# Mutating a minibinder against SarZ

The target was the HTH-type transcriptional regulator SarZ from Dehalobacter.

Target sequence: MEDCIYKSSPYRSPGSRIAVLYRMDRDFFAKKLKEYCLGTSEMAVLLQLSYYRELSQDQISTNIVMDKTTLSKIVKKLLHKGHIYMVRDTQDNRVHLLGLTQKGQEMIPVLKDATAEWVSIISKGFEPEEITLFCNILDRMIVSVEAYEADQVNN

Starting minibinder: SRRERLLRQFLRYQRRAIRRARRASGRDSRRLYAAIRYARHQFFRALDNGDLPAAEYFLRYLRRLA

Folding the sequences together gives this model.
Amino acid sequence: MEDCIYKSSPYRSPGSRIAVLYRMDRDFFAKKLKEYCLGTSEMAVLLQLSYYRELSQDQISTNIVMDKTTLSKIVKKLLHKGHIYMVRDTQDNRVHLLGLTQKGQEMIPVLKDATAEWVSIISKGFEPEEITLFCNILDRMIVSVEAYEADQVNN
Amino acid sequence: SRRERLLRQFLRYQRRAIRRARRASGRDSRRLYAAIRYARHQFFRALDNGDLPAAEYFLRYLRRLA
């Protein structure tokens, strides 16, 4: 009888633990970004563009699992604030690509510093090997869900 | 560089695969999106590990979805 996966306690399952940490993560970044007038969803979009240079909205929506209506609103805010630009893809003129302006690029160090602070908080008291293992386990869980959704016949 | 070329190819194929997934209906669309996310995760894991043959494998996987 019963490991933590099947217990009804809200603090005993992997899913409830992930949910609590996610809410704390969101709260931390909301507070950190308030002085820059930037939301956590805007942060996520800017970080995607810093890594990939230019992406379509559909690529961003897919990469960070954000619905297209919400993403469209975030993109409009970032365009208005001057953090991103939009251009037509020369290889497929039905596609618009988003990229960082110089103003958007200047925000990236701020966002990375906030991320480093959060990582410092949540990894306090752990050995580096423990954090590496934890990240690997999380990645494997994500891959497992993606594989299940891609091929439900074999589940 | 080879890494940059692979990344540009990945982004191009990803855009095409997403276009196909948008045209698909219901369950098929969801399965294609999941496969696209899987390919992305595995491709970047391969790049982070310096495993270029694996990165090329998942690039070909993604191309078949497009």
């Amino acid at each position: 009888m019963e490991d933590c996966i099947y217990k009804s306690s809200p603090y005993r399952s992997p899913g409830s633990r992930i949910a609590v940490l996610y809410r704390m993560d969101r709260d931390f970044f909301a507070k950190k970004l308030k002085e820059y007038c930037l939301g956590t969803s805007e942060m996520a979009v800017l970080l995607q563009l810093s890594y990939y240079r230019e992406l379509s909205q559909d690529q961003i929506s897919t990469n960070i699992v954000m619905d297209k209506t919400t993403l469209s609103k975030i993109v409009k805010k970032l365009l208005h604030k001057g953090h991103i630009y939009m251009v037509r893809d020369t290889q497929d003129n039905r596609v618009h690509l988003l990229g960082l302006t110089q103003k958007g690029q200047e925000m990236i160090p701020v966002l990375k510093d906030a991320t480093a602070e959060w990582v410092s908080i949540i990894s306090k008291g752990f050995e580096p090997e423990e954090i590496t293992l934890f990240c690997n386990i999380l990645d494997r869980m994500i891959v497992s869900v993606e594989a299940y959704e891609a091929d439900q016949v074999n589940n | 560089s080879r890494r940059e070329r692979l990344l540009r190819q990945f982004l191009r194929y990803q855009r095409r695969a997403i276009r196909r997934a948008r045209r698909a209906s219901g369950r098929d669309s969801r399965r294609l999106y999941a496969a696209i996310r899987y390919a992305r995760h595995q491709f970047f894991r391969a790049l982070d590990n310096g495993d270029l043959p694996a990165a090329e494998y998942f690039l070909r996987y993604l191309r078949r979805l497009a």

Every structure and binding outcome here was predicted by computation, and none was measured.

1. Introducing L11M, R19Q and R40S into the starting binder, the first parent, gave a decline in predicted binding. On helix 1, M11 kept the leucine's contacts with target Y52 and Q59 and also reached L55, but Q19 gave up a salt bridge to target D92. On helix 2, R40 had hydrogen-bonded to target Y52 and N63, whereas the short serine made no lasting contact. The lost polar interactions probably outweighed the extra packing, though the blame could not be assigned to one mutation. The parent was kept.

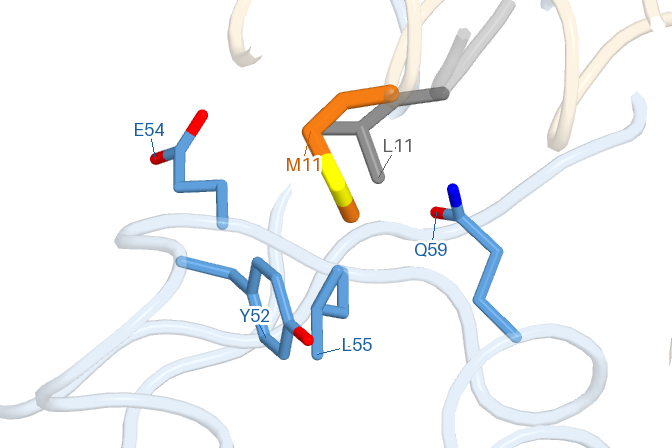
L11M beside target Y52, E54, L55 and Q59, with the old side chain in gray, the new one in orange and target residues in blue. In every panel, a dashed line is a polar contact in that particular model; the text goes by what most predictions agree on, which may be fewer bonds.

2. This mutant carried R40Y and was predicted to bind about as well as the parent. The tyrosine still hydrogen-bonded to target Y52 and lay against N63, although the hydrogen bond to N63 was gone. Binder L11 also picked up target L55. A large side chain with a polar tip could apparently stand in for arginine without its charge. With no clear gain, the parent stayed.

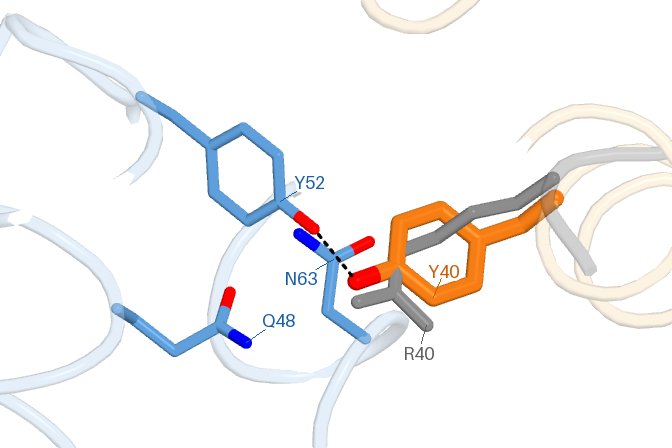
R40Y with target Q48, Y52 and N63.

3. With F44H, the binder ranked above the parent in predicted binding. The phenylalanine on helix 2 had rested against target Y51 and Y52. Histidine preserved that packing and hydrogen-bonded to both, while binder Y38 gained contact with target E146. Tyrosines offer a hydroxyl as well as an aromatic face, so a ring bearing nitrogens plausibly suited this patch better than a hydrocarbon ring. This mutant became the parent.

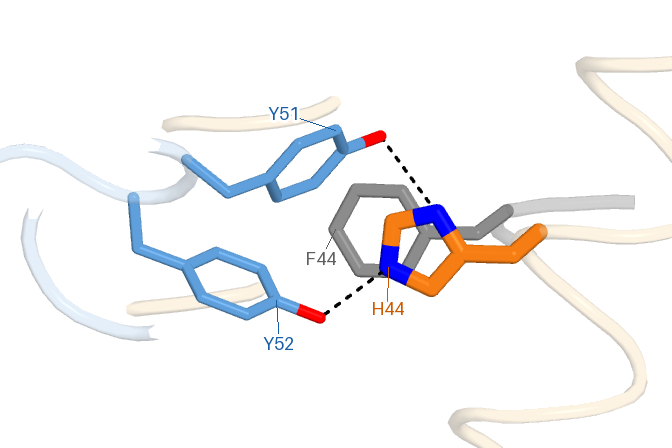
F44H with target Y51 and Y52.

4. For Q14L, R31K and H44I together, predicted affinity fell far below the parent's, and the binder could no longer be placed reliably on the target. In the parent, Q14 on helix 1 had hydrogen-bonded to target Q59 and N63, and H44 to target Y51 and Y52, while R31 on helix 2 only grazed the target near E149. Leucine and isoleucine side chains cannot form hydrogen bonds, making those two mutations the likelier culprits, though neither was isolated. All three were discarded.

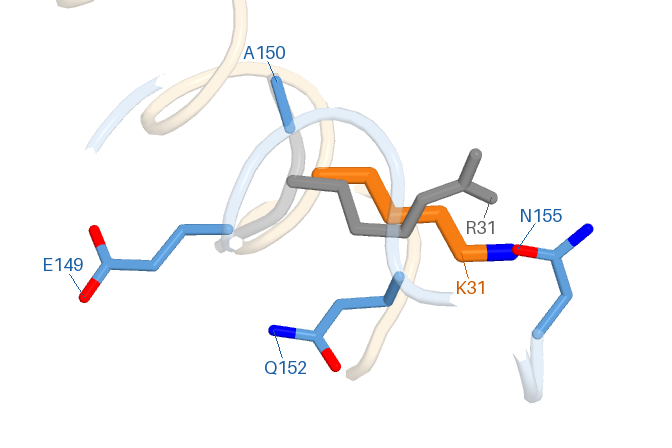
R31K near target E149, A150, Q152 and N155, with the mutant laid onto the parent's pose.

5. Introducing R40S alone weakened predicted binding. Serine again made no stable contact where arginine had engaged target Y52 and N63. The surroundings shifted too: binder L7 moved from target Y52 to Y51, and binder R37 came off target T62. New contacts from binder F10 to target Y52 and from binder R45 to target N136 evidently did not compensate. Since tyrosine had been tolerated, the likely problem was reach. The parent kept R40.

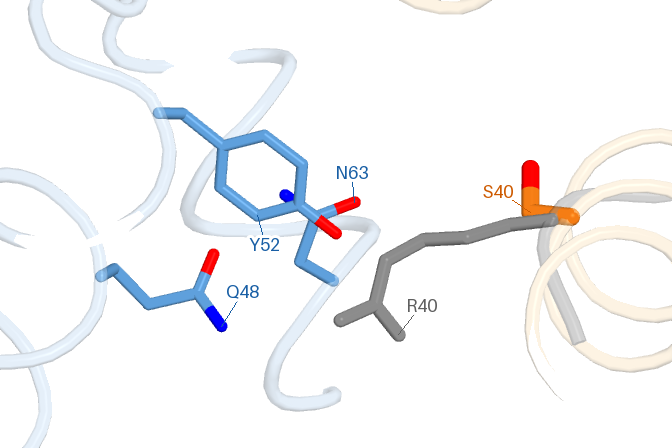
R40S with target Q48, Y52 and N63.

6. The binder carrying I18M fell far short of the parent in modelled binding. I18, on helix 1, had nestled against target D58, Q59 and T62. Methionine held D58 and Q59 but lost T62, and farther away binder H44 lost its hydrogen bond to target Y51. The two side chains are similarly hydrophobic, which suggested that shape mattered, with a flexible, unbranched chain seating less well than the branched isoleucine. The mutation was dropped.

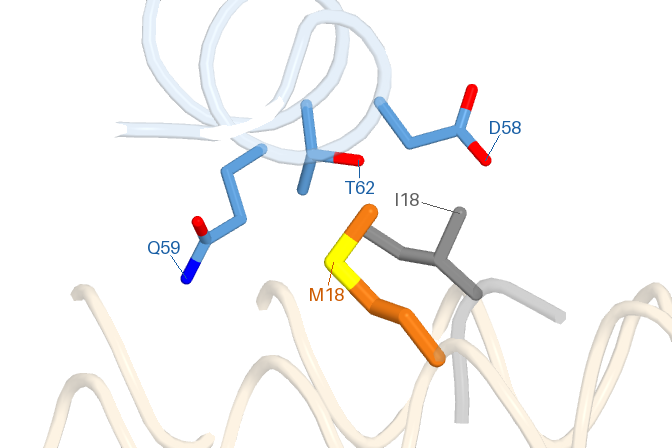
I18M with target D58, Q59 and T62.

7. With R27H, the binder ranked alongside the parent in the predictions. R27, on helix 2, had no persistent partner on the target, and histidine only brushed target Q152 in the C-terminal tail. There seemed to be little to gain or lose from this exchange at the rim of the interface, and the parent was unchanged.

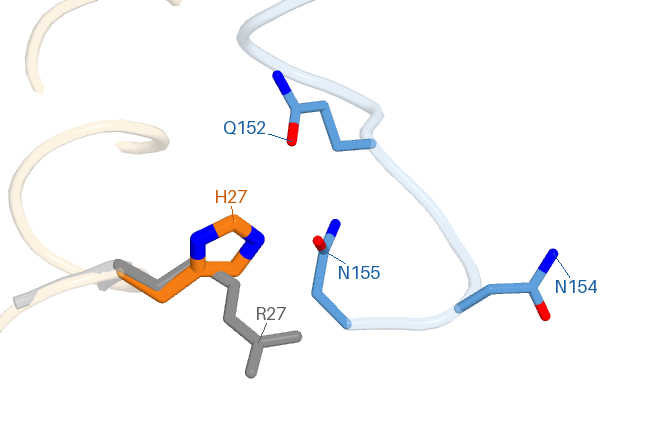
R27H near target Q152, N154 and N155.

8. For H41R, predicted affinity improved over the parent. The histidine on helix 2 had touched target I142 and E146 and hydrogen-bonded to the latter. Arginine formed a salt bridge with E146 instead, plausibly a better match for a carboxylate. Nearby contacts were redistributed and may have contributed. Binder R30 bonded to the backbone of target E149 and binder R31 met target A150, while binder A34 left both of those residues and binder R37 lost its salt bridge to E149. H41R was carried forward.

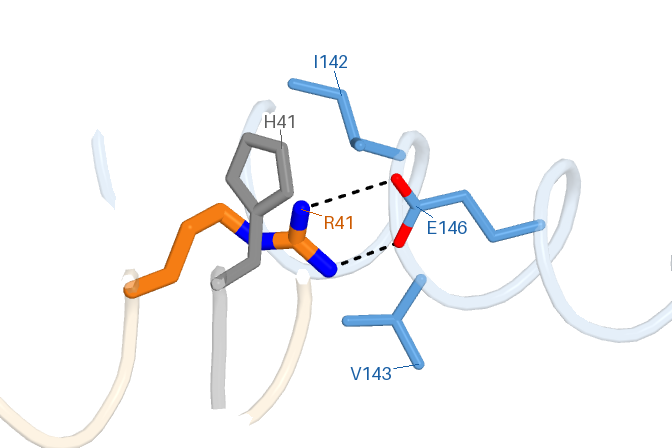
H41R with target I142, V143 and E146.

9. Introducing Y33L, R40Y and F43N, all on helix 2, brought an improvement in predicted binding. Y40 lay against target Y52 and N63 as arginine had, but its hydrogen bond went to target Q48 in place of Y52. Position 33 only skimmed target T62 before and after, and position 43 stayed clear of the target. Binder L11 gained target L55, while binder H44 lost its bond to target Y51. R40Y alone had been neutral in an earlier parent, so the source of the gain remained unclear. All three entered the new parent.

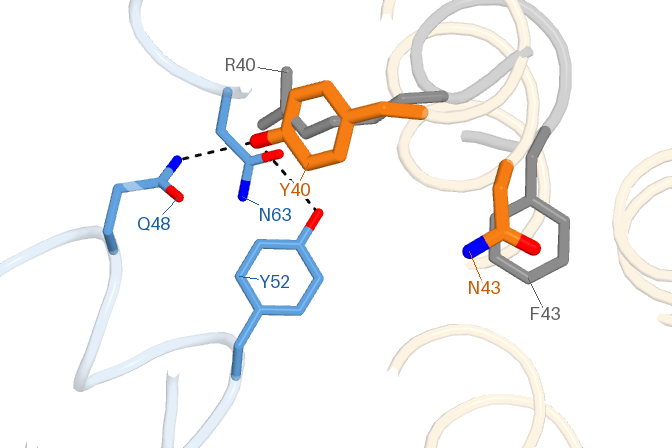
R40Y and F43N, drawn with target Q48, Y52 and N63.

10. This mutant combined L11A, R15K and R37Q, and was predicted to bind far more weakly than the parent. A11 kept the backbone hydrogen bond to target Q59 but no longer reached Y52 or L55. K15, also on helix 1, lost the arginine's hydrogen bond to target Q59, though it paired with D89. On helix 2, Q37 still bonded to the backbone of target T62 and traded contact with V65 for E146. Lost hydrophobic packing and a looser hold on Q59 were plausible causes, but could not be separated. The parent was retained.

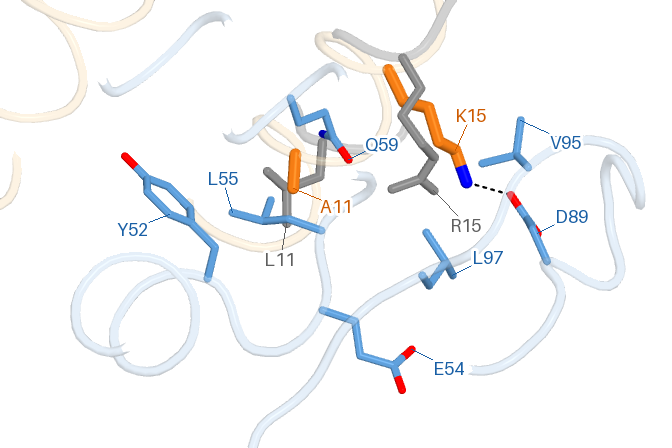
R15K and L11A among target Y52, L55, Q59, D89 and L97.

11. With R22K, predicted binding stayed about level with the parent's. Lysine on helix 1 reproduced the arginine's packing and salt bridge with target D58, and likewise sat near the positive charge of target K68. Binder R41 also gained contact with target I142. Either basic side chain seemed able to serve D58, and neither escaped the like charge next door. R22 stayed in place.

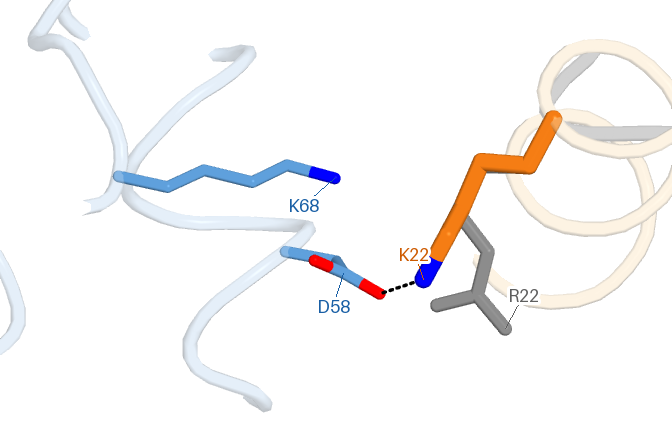
R22K with target D58 and K68.

12. For R45K, predicted affinity was essentially retained. Both arginine and lysine reached from helix 2 to form a salt bridge with target D139, and nothing else in the interface changed. The site appeared to accept a positive charge on a long side chain, with no special need for a guanidinium group. The mutation was not adopted.

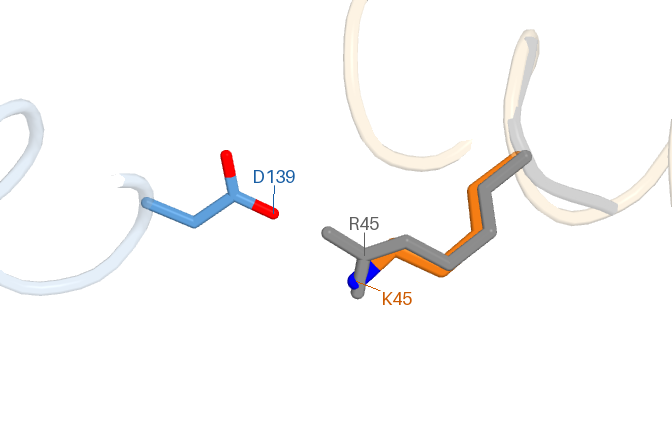
R45K with target D139.

13. Introducing I18V lowered predicted binding. Valine, branched like isoleucine but one carbon smaller, kept target D58 and T62 and lost Q59. Binder L11 also slipped off target L55, although binder A34 and R37 gained contact with target E146. Methionine had lost the T62 side of the same patch at greater cost, so isoleucine seemed to have both the shape and the length to cover it. The parent kept I18.

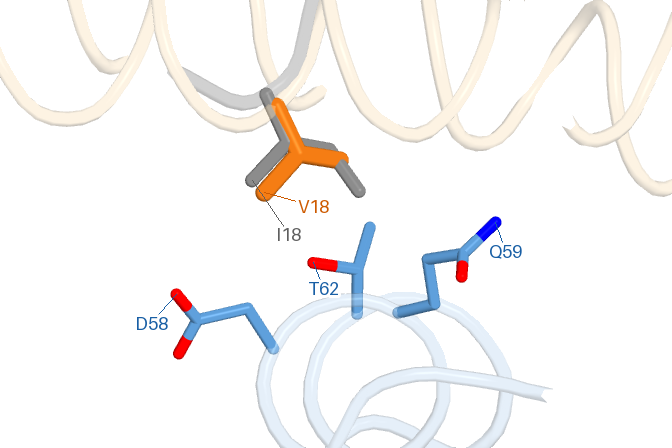
I18V with target D58, Q59 and T62.

14. The binder carrying Y40L underperformed the parent in computed binding. Leucine still sat against target Y52 and N63 but could not replace the hydrogen bond to Q48. Binder H44 also lost its bond to target Y52, while binder D48 gained one to target Y51. Taken with the arginine and serine results, this suggested that position 40 needed a hydrogen-bonding group as well as bulk. Y40 remained.

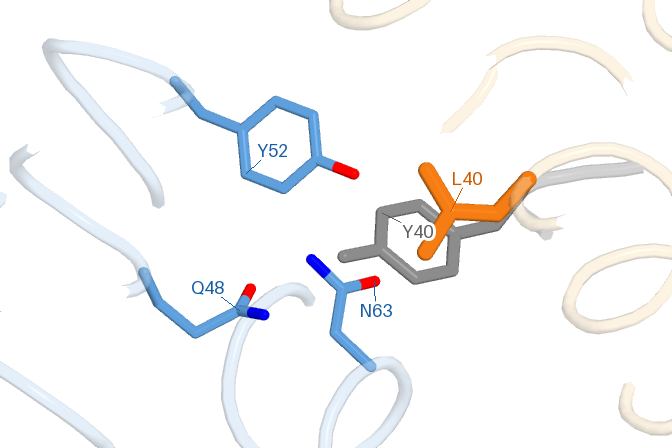
Y40L with target Q48, Y52 and N63.

15. With Q14N, R27E and R41K, the binder ranked far below the parent in predicted binding, and no trustworthy bound arrangement emerged. Asparagine may have been too short for the bonds Q14 made to target Q59 and N63. R27 by now lay against target D151, where glutamate might have been repelled, and lysine may have altered the salt bridge from position 41 to target E146. Without a reliable structure or single mutants, these remained guesses. None of the three was kept.

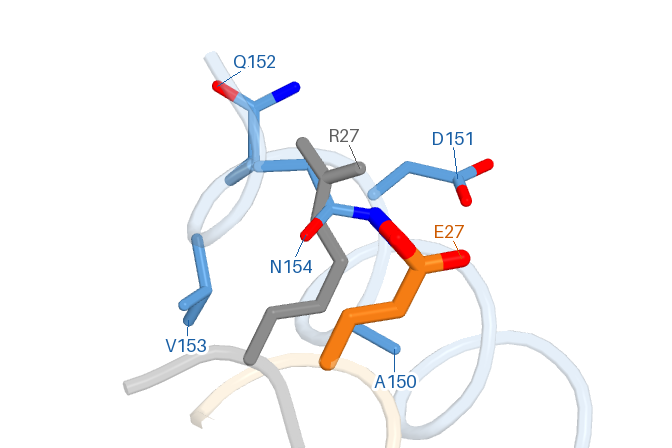
R27E near target A150, D151, Q152, V153 and N154.

16. For R37P, R45V and L47F, all on helix 2, predicted affinity was lower than the parent's. P37 still touched target T62 but lost the hydrogen bond to its backbone and the contact with V65, and proline also tends to disrupt a helix. V45 gave up the salt bridge to target D139, and binder I18 came away from target T62. F47 did settle against target Y51, which leucine had only grazed, but any benefit was apparently outweighed. The parent stood.

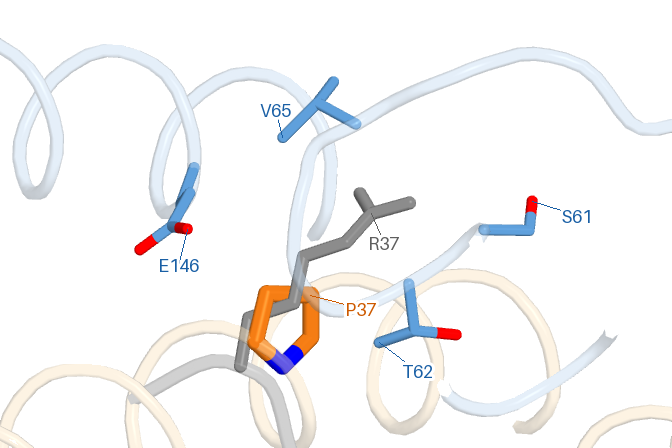
R37P with target S61, T62, V65 and E146.

17. Introducing R30V produced no real shift in predicted binding. From helix 2, arginine had hydrogen-bonded to the backbone of target E149, Q152 and N155, whereas valine simply leaned on target A150 and V153. Binder R27, however, formed new hydrogen bonds with target V153 and N155, and binder A34 met target E146. The target's tail could apparently be held in more than one way. The parent kept R30.

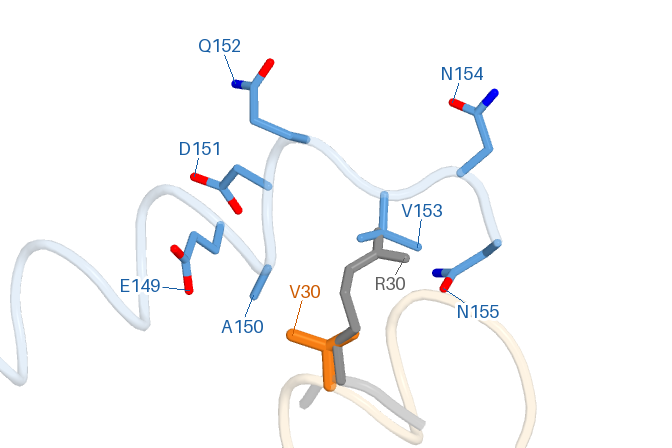
R30V beside target residues E149 through N155.

18. This mutant carried L11V and was predicted to outperform the parent. Valine preserved the packing against target Y52 and L55 and the backbone hydrogen bond to Q59, so its own contacts did not explain the gain. The additions lay elsewhere, as binder L7, R37 and R41 came to rest against target Y51, E146 and I142, respectively. Perhaps the smaller side chain let the helices sit closer while still providing the packing that alanine had lacked. L11V was adopted.

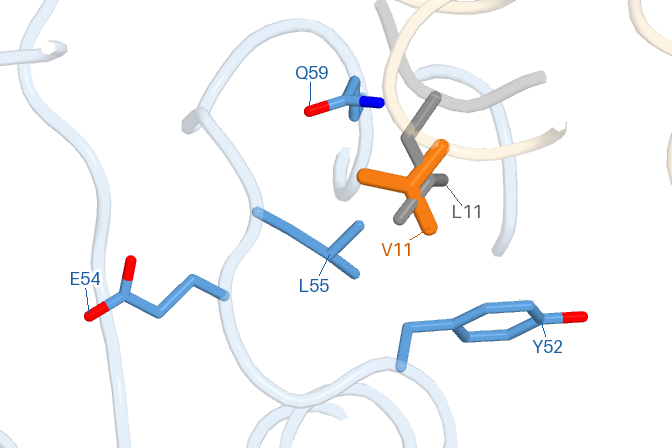
L11V with target Y52, E54, L55 and Q59.

That mutant was the best design overall. It carried L11V, Y33L, R40Y, H41R, F43N and F44H, ranked far above the starting binder in predicted binding, and had a confidently modelled interface.

Final minibinder: SRRERLLRQFVRYQRRAIRRARRASGRDSRRLLAAIRYAYRQNHRALDNGDLPAAEYFLRYLRRLA

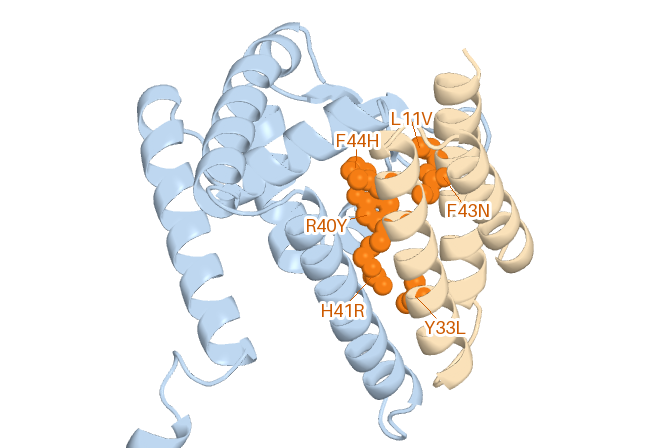
The whole final complex, with the target in pale blue, the binder in pale orange and the side chains that differ from the start as orange spheres.

On binder helix 1, the predictions favored closely fitted hydrophobic side chains among polar ones. Valine did best at position 11, against target Y52 and L55, and isoleucine at 18, across target D58, Q59 and T62. Between them, binder Q14 and R15 hydrogen-bonded to target Q59, with Q14 also holding N63. Every mutant that changed either did far worse, though always alongside other mutations.

On binder helix 2, they favored side chains that both packed and hydrogen-bonded: histidine at 44 against target Y51 and Y52, and tyrosine or arginine at 40 against target Y52 and N63. The target's acidic residues were well served by basic partners, with arginine at binder position 41 for E146, and either arginine or lysine at 45 for D139 and, on helix 1, at 22 for D58. Near the target's tail there was more latitude, with histidine tolerated at binder position 27 and valine at 30.

The predictions argued against methionine or valine at binder position 18, and against a short or purely hydrophobic residue at 40. On the weaker evidence of combined mutations, they also discouraged alanine at 11, proline at 37, an acid at 27 beside target D151, and removing the hydrogen-bonding groups at binder positions 14 and 44.